# Side-chain changes in a minibinder for a Pseudocercospora protein

The target is a YCII-related domain-containing protein from Pseudocercospora, possibly a single domain of it.

Target sequence: MSESNTWLVQVTANPEKYDVIRTHGKAHLEYNKSLVDSGILILGGPTLVRQPDPNAGKGLEVAGYFAVLRVETEHQARKAISENPFSQHGLWDYESAFVAPFRCTMSSGGN

Starting minibinder: SSDTELVEVEVEVEDDDGDPPVKLTIYADIPPDQEDAFREALLELVRGYSREDREALLDNVFAQEELAMRVLRRLRQ

Modelled complex:
Amino acid sequence: MSESNTWLVQVTANPEKYDVIRTHGKAHLEYNKSLVDSGILILGGPTLVRQPDPNAGKGLEVAGYFAVLRVETEHQARKAISENPFSQHGLWDYESAFVAPFRCTMSSGGN
Amino acid sequence: SSDTELVEVEVEVEDDDGDPPVKLTIYADIPPDQEDAFREALLELVRGYSREDREALLDNVFAQEELAMRVLRRLRQ
Repeated sequence: MSESNTWLVQVTANPEKYDVIRTHGKAHLEYNKSLVDSGILILGGPTLVRQPDPNAGKGLEVAGYFAVLRVETEHQARKAISENPFSQHGLWDYESAFVAPFRCTMSSGGN
Repeated sequence: SSDTELVEVEVEVEDDDGDPPVKLTIYADIPPDQEDAFREALLELVRGYSREDREALLDNVFAQEELAMRVLRRLRQ
């Protein structure tokens, strides 16, 4: 079994572009599914301004996005995030993304 | 596994007599033999939401993804 490179990626969302979540949401899902199916996207989801209040509406206050990617190089990790429809339509500040080499040494309950 | 498209599941929720129903469309990776069960569970969950909450789902794919995961967890139980 060969070790594979993984990368932690975190982007912030531009609040002036939150309409992109509605207008390009399906494209984002399709892009992410293609990355899941190819083994590139291991873990992903929005980061939030705060945890949702269970007594309020069901909204998520999105601050950005977090992902763990399995690709060989940092450039490939940055390319994968930059090609996401949310990056292409200006929601994610992919040029300022935090990207770091990553190894998962502990995980609970995950399959 | 890698070649299946996302399944489109659509539910329509009546809110009250005067307002048009809210139509929710969820895209999720659902086994074909579970699509009807997924639709029924999704409808049961969203009937408990206010109209405002259902409309918020229309605008936020992340909320839709979270809801889809919640439905799939219920089907496994």

All structures here are computed rather than measured, so read every effect on binding as a prediction.

Variant 1. L6E+D59Q is predicted to be very harmful compared with the starting design, our first reference. Binder L6, on the first strand, rests against target L29, E30 and K33, while binder D59, in the second helix, touches target R22. The variant cannot be placed reliably on the target. Putting a charge beside target L29 and E30 could be costly, as could removing one near R22, but the pair does not separate these possibilities.

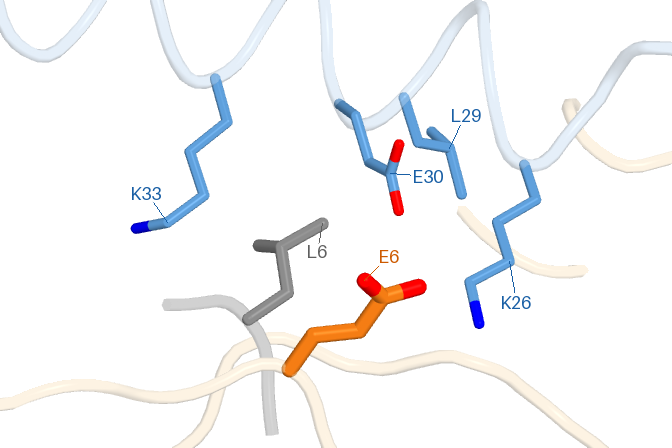
Binder change L6E beside target K26, L29, E30 and K33, with the old side chain in gray, the new one in orange and target residues in blue. Each close-up shows one of several predicted models, with close polar atoms joined by dashes; the discussion ignores those that don't recur across predictions.

Variant 2. With Y49W+F62A, predicted affinity is much lower. Binder Y49 lies in a loop against target K58. Binder F62, in the third helix, fills a largely hydrophobic pocket formed by target I21, H28, P46, V62, Y65 and F86. No dependable binding arrangement emerges for the variant. Alanine would leave most of that pocket empty, a plausible cause, although the bulkier W49 may contribute.

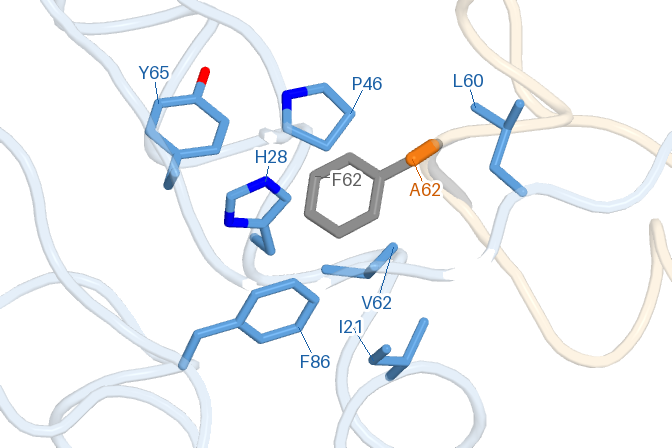
Binder change F62A among target I21, H28, P46, L60, V62, Y65 and F86.

Variant 3. T4Q+E66D is predicted to be deleterious. Binder position 4, in the N-terminal loop, keeps its backbone hydrogen bond to target K33, as one might expect of a bond that needs no particular side chain. In the third helix, D66 meets target L60 just as E66 does. The contacts do not explain the loss, though aspartate is generally less comfortable in a helix than glutamate.

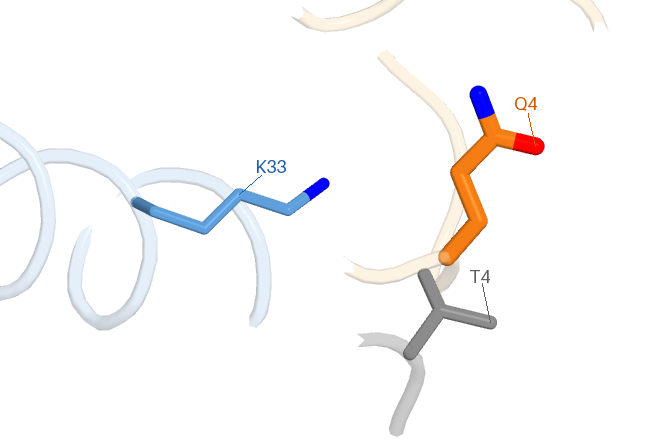
Binder change T4Q near target K33.

Variant 4. The pair E5H+D29E is predicted to be neutral, so the reference stays. Binder E5, on the first strand, only grazes target K33, and histidine makes no lasting contact. On the second strand, E29 preserves the salt bridge from binder D29 to target K33 and also lies against that lysine. Either acid seems able to reach this flexible, positively charged partner.

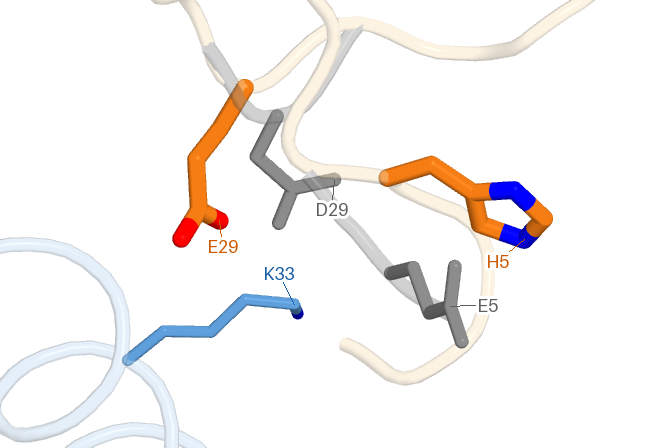
Binder changes D29E and E5H near target K33.

Variant 5. D53Y+F62L gives lower predicted affinity. Binder D53, in the second helix, touches target G57 and K58 and hydrogen-bonds to the K58 backbone. Tyrosine loses that bond and spreads over target P52, D53, P54, K58 and G59, while nearby binder residues gain contacts with the same stretch. In the pocket, binder L62 misses target Y65, and binder V61 loses target F86. The added contacts apparently fail to offset what is lost.

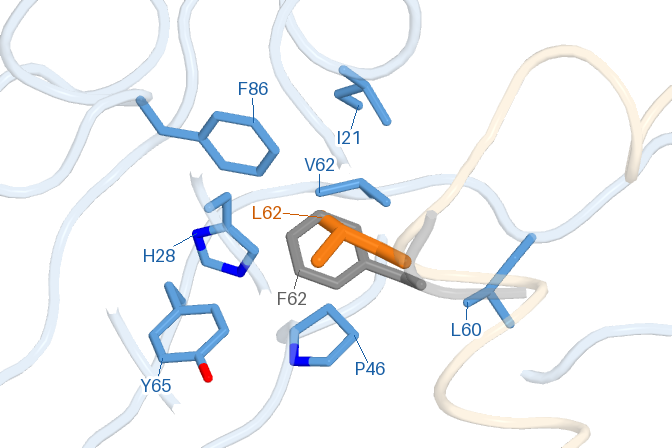
Binder change F62L among target I21, H28, P46, L60, V62, Y65 and F86.

Variant 6. Combining L58M+F62M is predicted to be harmful. Binder position 58, in the second helix, has no persistent target contact with either side chain. M62 occupies the pocket but misses target H28. Binder V61 and L6 also lose target F86 and E30, respectively, while binder Y49 gains target G57. Flexible methionine may fit less snugly than a flat ring, but an effect of L58M on the binder's fold is also possible.

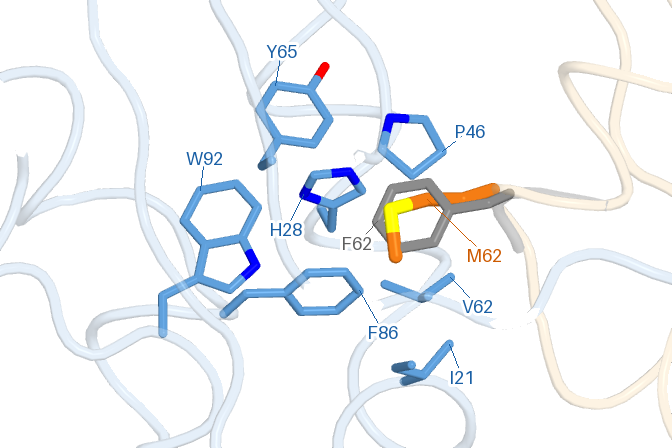
Binder change F62M among target I21, H28, P46, V62, Y65, F86 and W92.

Variant 7. For E5Q+F62L, predicted affinity is about the same as the reference. Binder Q5 brushes target K33 much as E5 does. L62 keeps target I21, P46, V62 and F86 but loses H28 and Y65. Binder V61 again loses target F86, while binder T4 adds a hydrogen bond to target K33 and binder Y49 reaches target G57. Leucine therefore seems tolerable in the pocket, which points toward D53Y as the problem in variant 5, unless E5Q is compensating here.

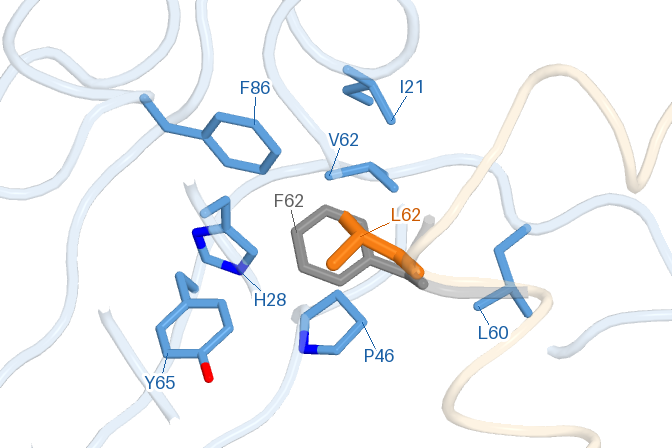
Binder change F62L with target I21, H28, P46, L60, V62, Y65 and F86 around it.

Variant 8. V46A+E52A is predicted to be beneficial, and it becomes the reference. These binder positions lie in the first and second helices, and neither holds a steady contact with the target before or after. Direct contacts therefore offer no explanation. Alanine favors helices and might steady the binder's shape, but we cannot tell which change matters.

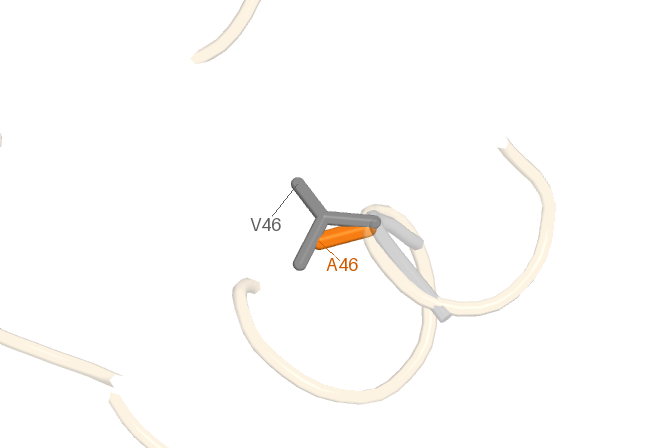
Binder change V46A, with no target residue close enough to draw.

Variant 9. With F62H+R73S, predicted affinity is lower than in the new reference. Binder H62 retains most of the pocket contacts but no longer reaches target I21. Binder position 73, farther along the third helix, stays clear of the target. A smaller, more polar ring may suit the hydrophobic pocket poorly, and serine could also weaken the helix.

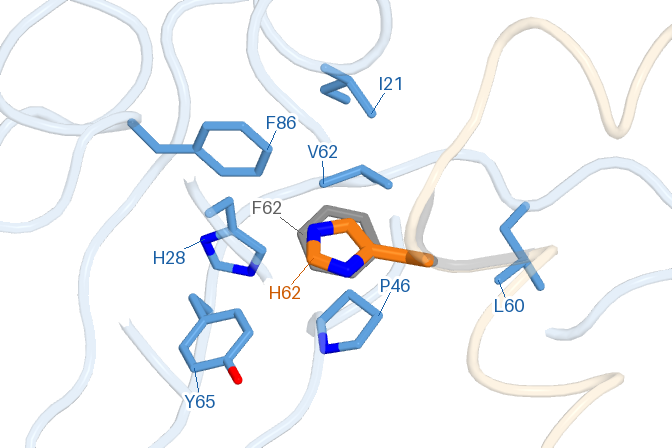
Binder change F62H among target I21, H28, P46, L60, V62, Y65 and F86.

Variant 10. L6I+Y27P is predicted to be harmless but brings no gain, and the reference stays. Binder I6 covers target L29, E30 and K33 as leucine does, a conservative exchange of hydrophobic side chains. On the second strand, binder Y27 lies against target K26 and L29 in the current reference, whereas proline keeps only L29. The K26 contact appears dispensable in this combination.

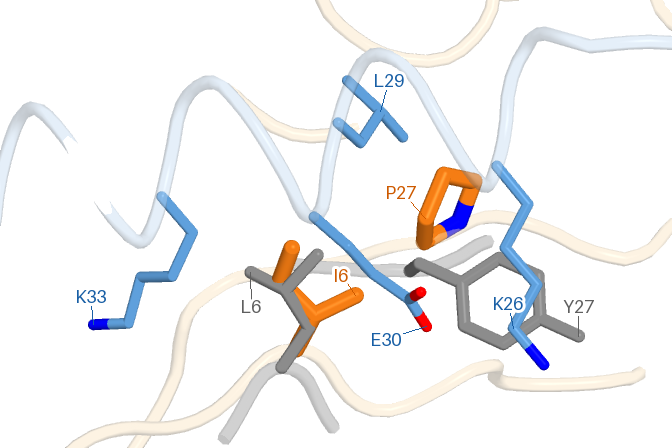
Binder changes L6I and Y27P beside target K26, L29, E30 and K33.

Variant 11. For D16P+Y27W, predicted affinity is higher, and both changes are carried forward. Binder position 16 is in a loop with no regular target contact either way. W27 meets the same target residues as tyrosine, K26 and L29, while binder L6 loses target K33. The broader ring may cover the leucine and the lysine's hydrocarbon stem better, or proline may stiffen its loop. Neither change is tested alone.

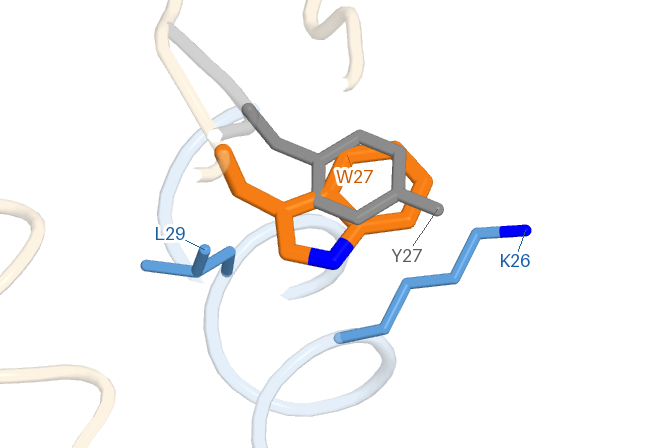
Binder change Y27W beside target K26 and L29.

Variant 12. D29T+F62W is predicted to be neutral and is not adopted. Binder T29 still touches target K33 but cannot form the salt bridge, and binder T4 loses a hydrogen bond to that lysine. W62 keeps all of phenylalanine's pocket contacts, reaches target W92 and hydrogen-bonds to target H28. The pocket seems to have room for a larger ring. A gain there might cancel a loss at K33, or both effects might be small.

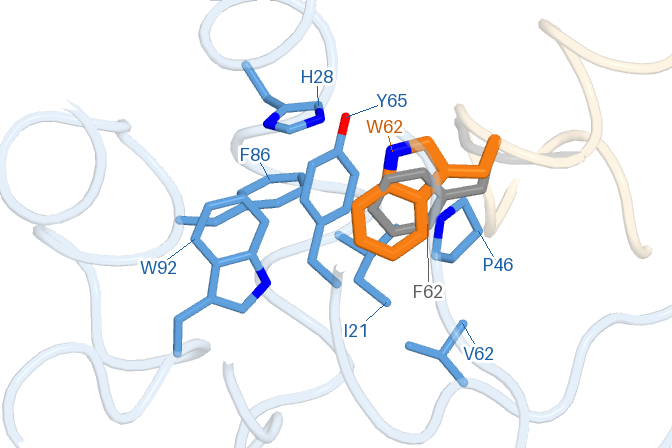
Binder change F62W among target I21, H28, P46, V62, Y65, F86 and W92.

Variant 13. The changes D29F+D53E are predicted to be deleterious. Binder F29 lies against target L29 and K33 but gives up the salt bridge. In the reference, binder D53 forms both a salt bridge with target K58 and a hydrogen bond to its backbone, whereas the longer E53 touches only target G57. Binder Y49 also loses target K58, and binder T4 loses a hydrogen bond to target K33. Weaker ties to both lysines are a likely cause, and the K58 site may need aspartate's shorter reach.

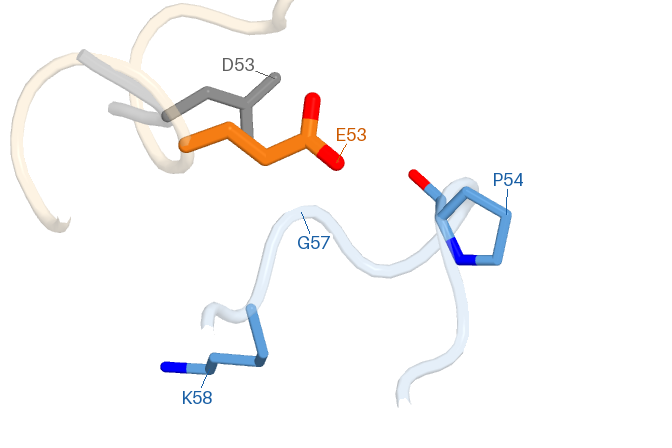
Binder change D53E near target P54, G57 and K58.

Variant 14. D19G+A41E is predicted to be helpful, making it the new reference. Binder position 19 sits in a loop and position 41 in the first helix, and neither engages the target steadily with the old or new side chain. The contacts leave this gain unexplained. Glycine could ease a turn, and moving a negative charge could suit the fold, but both ideas are conjecture.

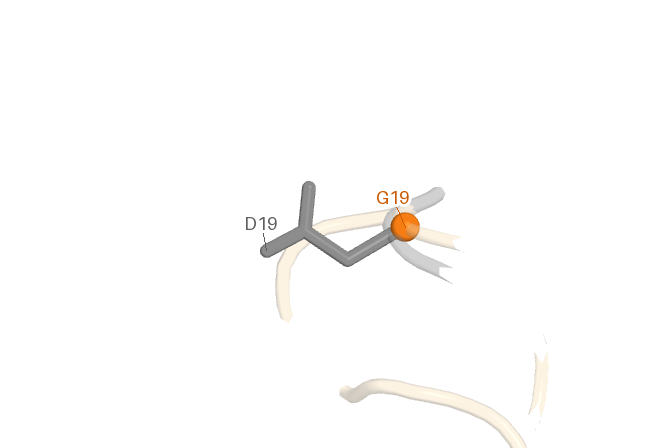
Binder change D19G, with no target residue near enough to show.

Variant 15. N60Q+E65T gives much lower predicted affinity. In the reference, binder N60, in the loop before the third helix, touches target I21, and binder E65, within that helix, rests on target L29. The variant has no trustworthy placement, so its contacts cannot be read. The two positions flank binder F62, and a longer loop residue or a β-branched residue in the helix might disturb how that ring is presented.

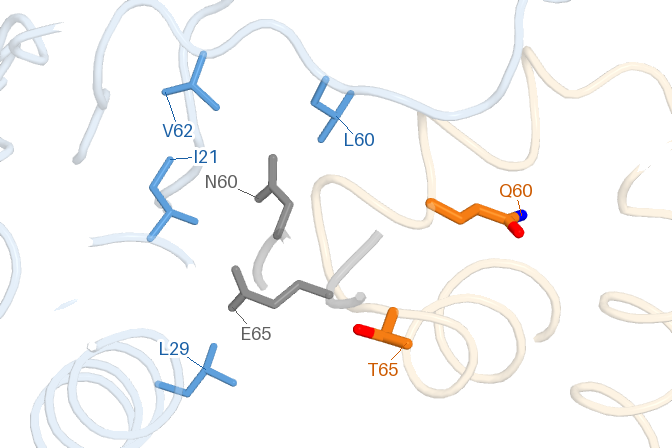
Binder changes E65T and N60Q near target I21, L29, L60 and V62, with the variant laid onto the earlier design's pose.

Variant 16. D59L+E65Q is predicted to be strongly deleterious. The binder settles on the target in a different way. Binder D59 has only glancing contact with target I21 and R22, but L59 sits against target I21, P46 and F86, part of the pocket that binder F62 fills in the reference. Binder Q65 leaves target L29 and merely skims target K33 and V36. The new leucine may compete for the pocket, though losing the charge at binder position 65 could also matter.

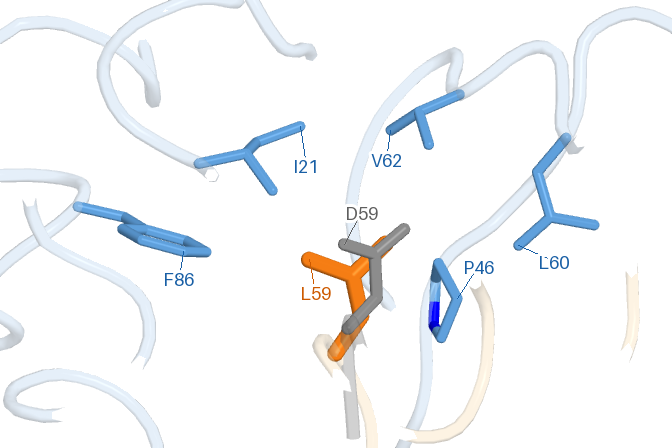
Binder change D59L near target I21, P46, L60, V62 and F86, with the old binder laid onto the new pose.

Variant 17. With N60G+E65M, predicted affinity is far lower. Binder G60, lacking a side chain, hardly reaches target I21, while binder M65 still lies on target L29. Glycine may loosen the loop leading into the third helix. Alternatively, glutamate may supply something at position 65 that hydrophobic contact cannot replace.

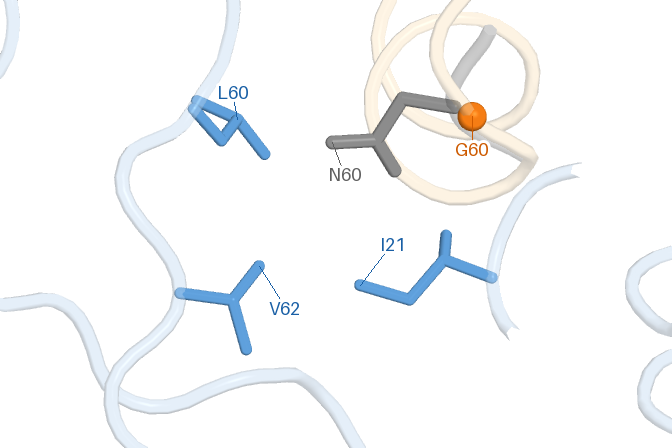
Binder change N60G near target I21, L60 and V62.

Variant 18. S2T+E65D is predicted to be very harmful. Near the binder's N-terminus, T2 loses serine's faint contact with target D37. Binder D65 keeps both the negative charge and the contact with target L29. However, binder T4 loses its hydrogen bonds to target K33 and binder W27 loses target L29, although binder L6 regains target K33. Since position 2 is peripheral, the shortened acid is the likelier cause, suggesting that position 65 needs length as well as charge.

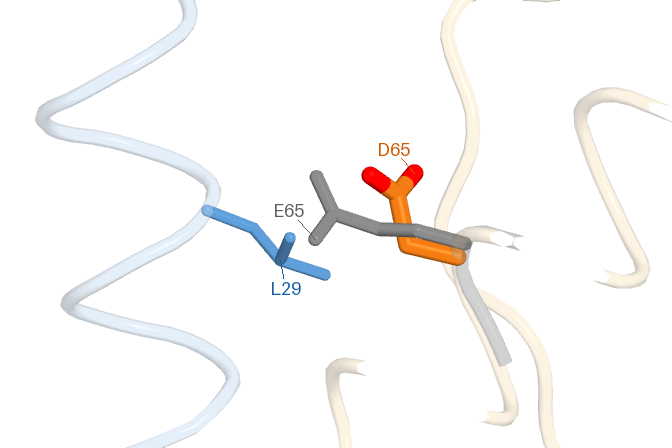
Binder change E65D beside target L29.

The best design is variant 14, which carries D16P+D19G+Y27W+A41E+V46A+E52A. Its predicted affinity is much higher than that of the starting design, and its interface is modeled with confidence. Of these changes, only Y27W touches the target, so much of the gain may be indirect.

Final minibinder: SSDTELVEVEVEVEDPDGGPPVKLTIWADIPPDQEDAFREELLELARGYSRADREALLDNVFAQEELAMRVLRRLRQ

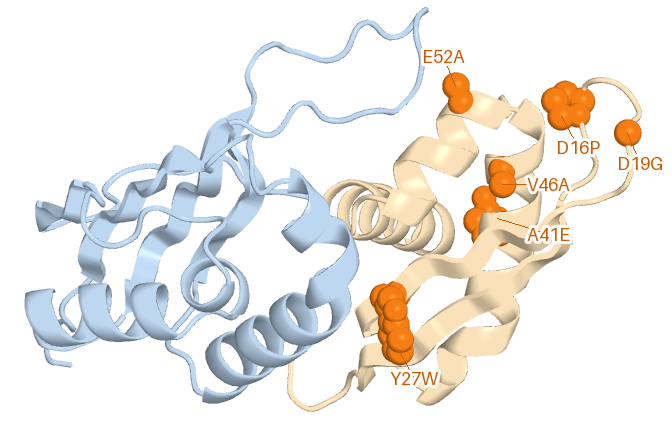
The whole final complex, with the target in pale blue, the binder in pale orange and side chains that differ from the start as orange spheres.

The predictions favor a large hydrophobic side chain at binder position 62, filling the pocket of target I21, H28, P46, V62, Y65 and F86. Phenylalanine is retained, and tryptophan and leucine each appear in a neutral pair. Variants with alanine, histidine or methionine there have lower predicted affinity.

Around target L29, the models favor nonpolar cover from binder V61, leucine or isoleucine at position 6, and W27, which also meets target K26. The target's K33 and K58 call for polar partners: the binder's N-terminal loop and an acid at position 29 for K33, and the short D53, with Y49 alongside, for K58. The case for D53 is firmer, since the salt bridge from position 29 is lost in one neutral pair.

The predictions also favor keeping binder D59, N60 and E65, and avoiding an acid at position 6. Every variant that alters these in the ways tried has much lower predicted affinity, although each carries two changes, so the individual costs remain uncertain.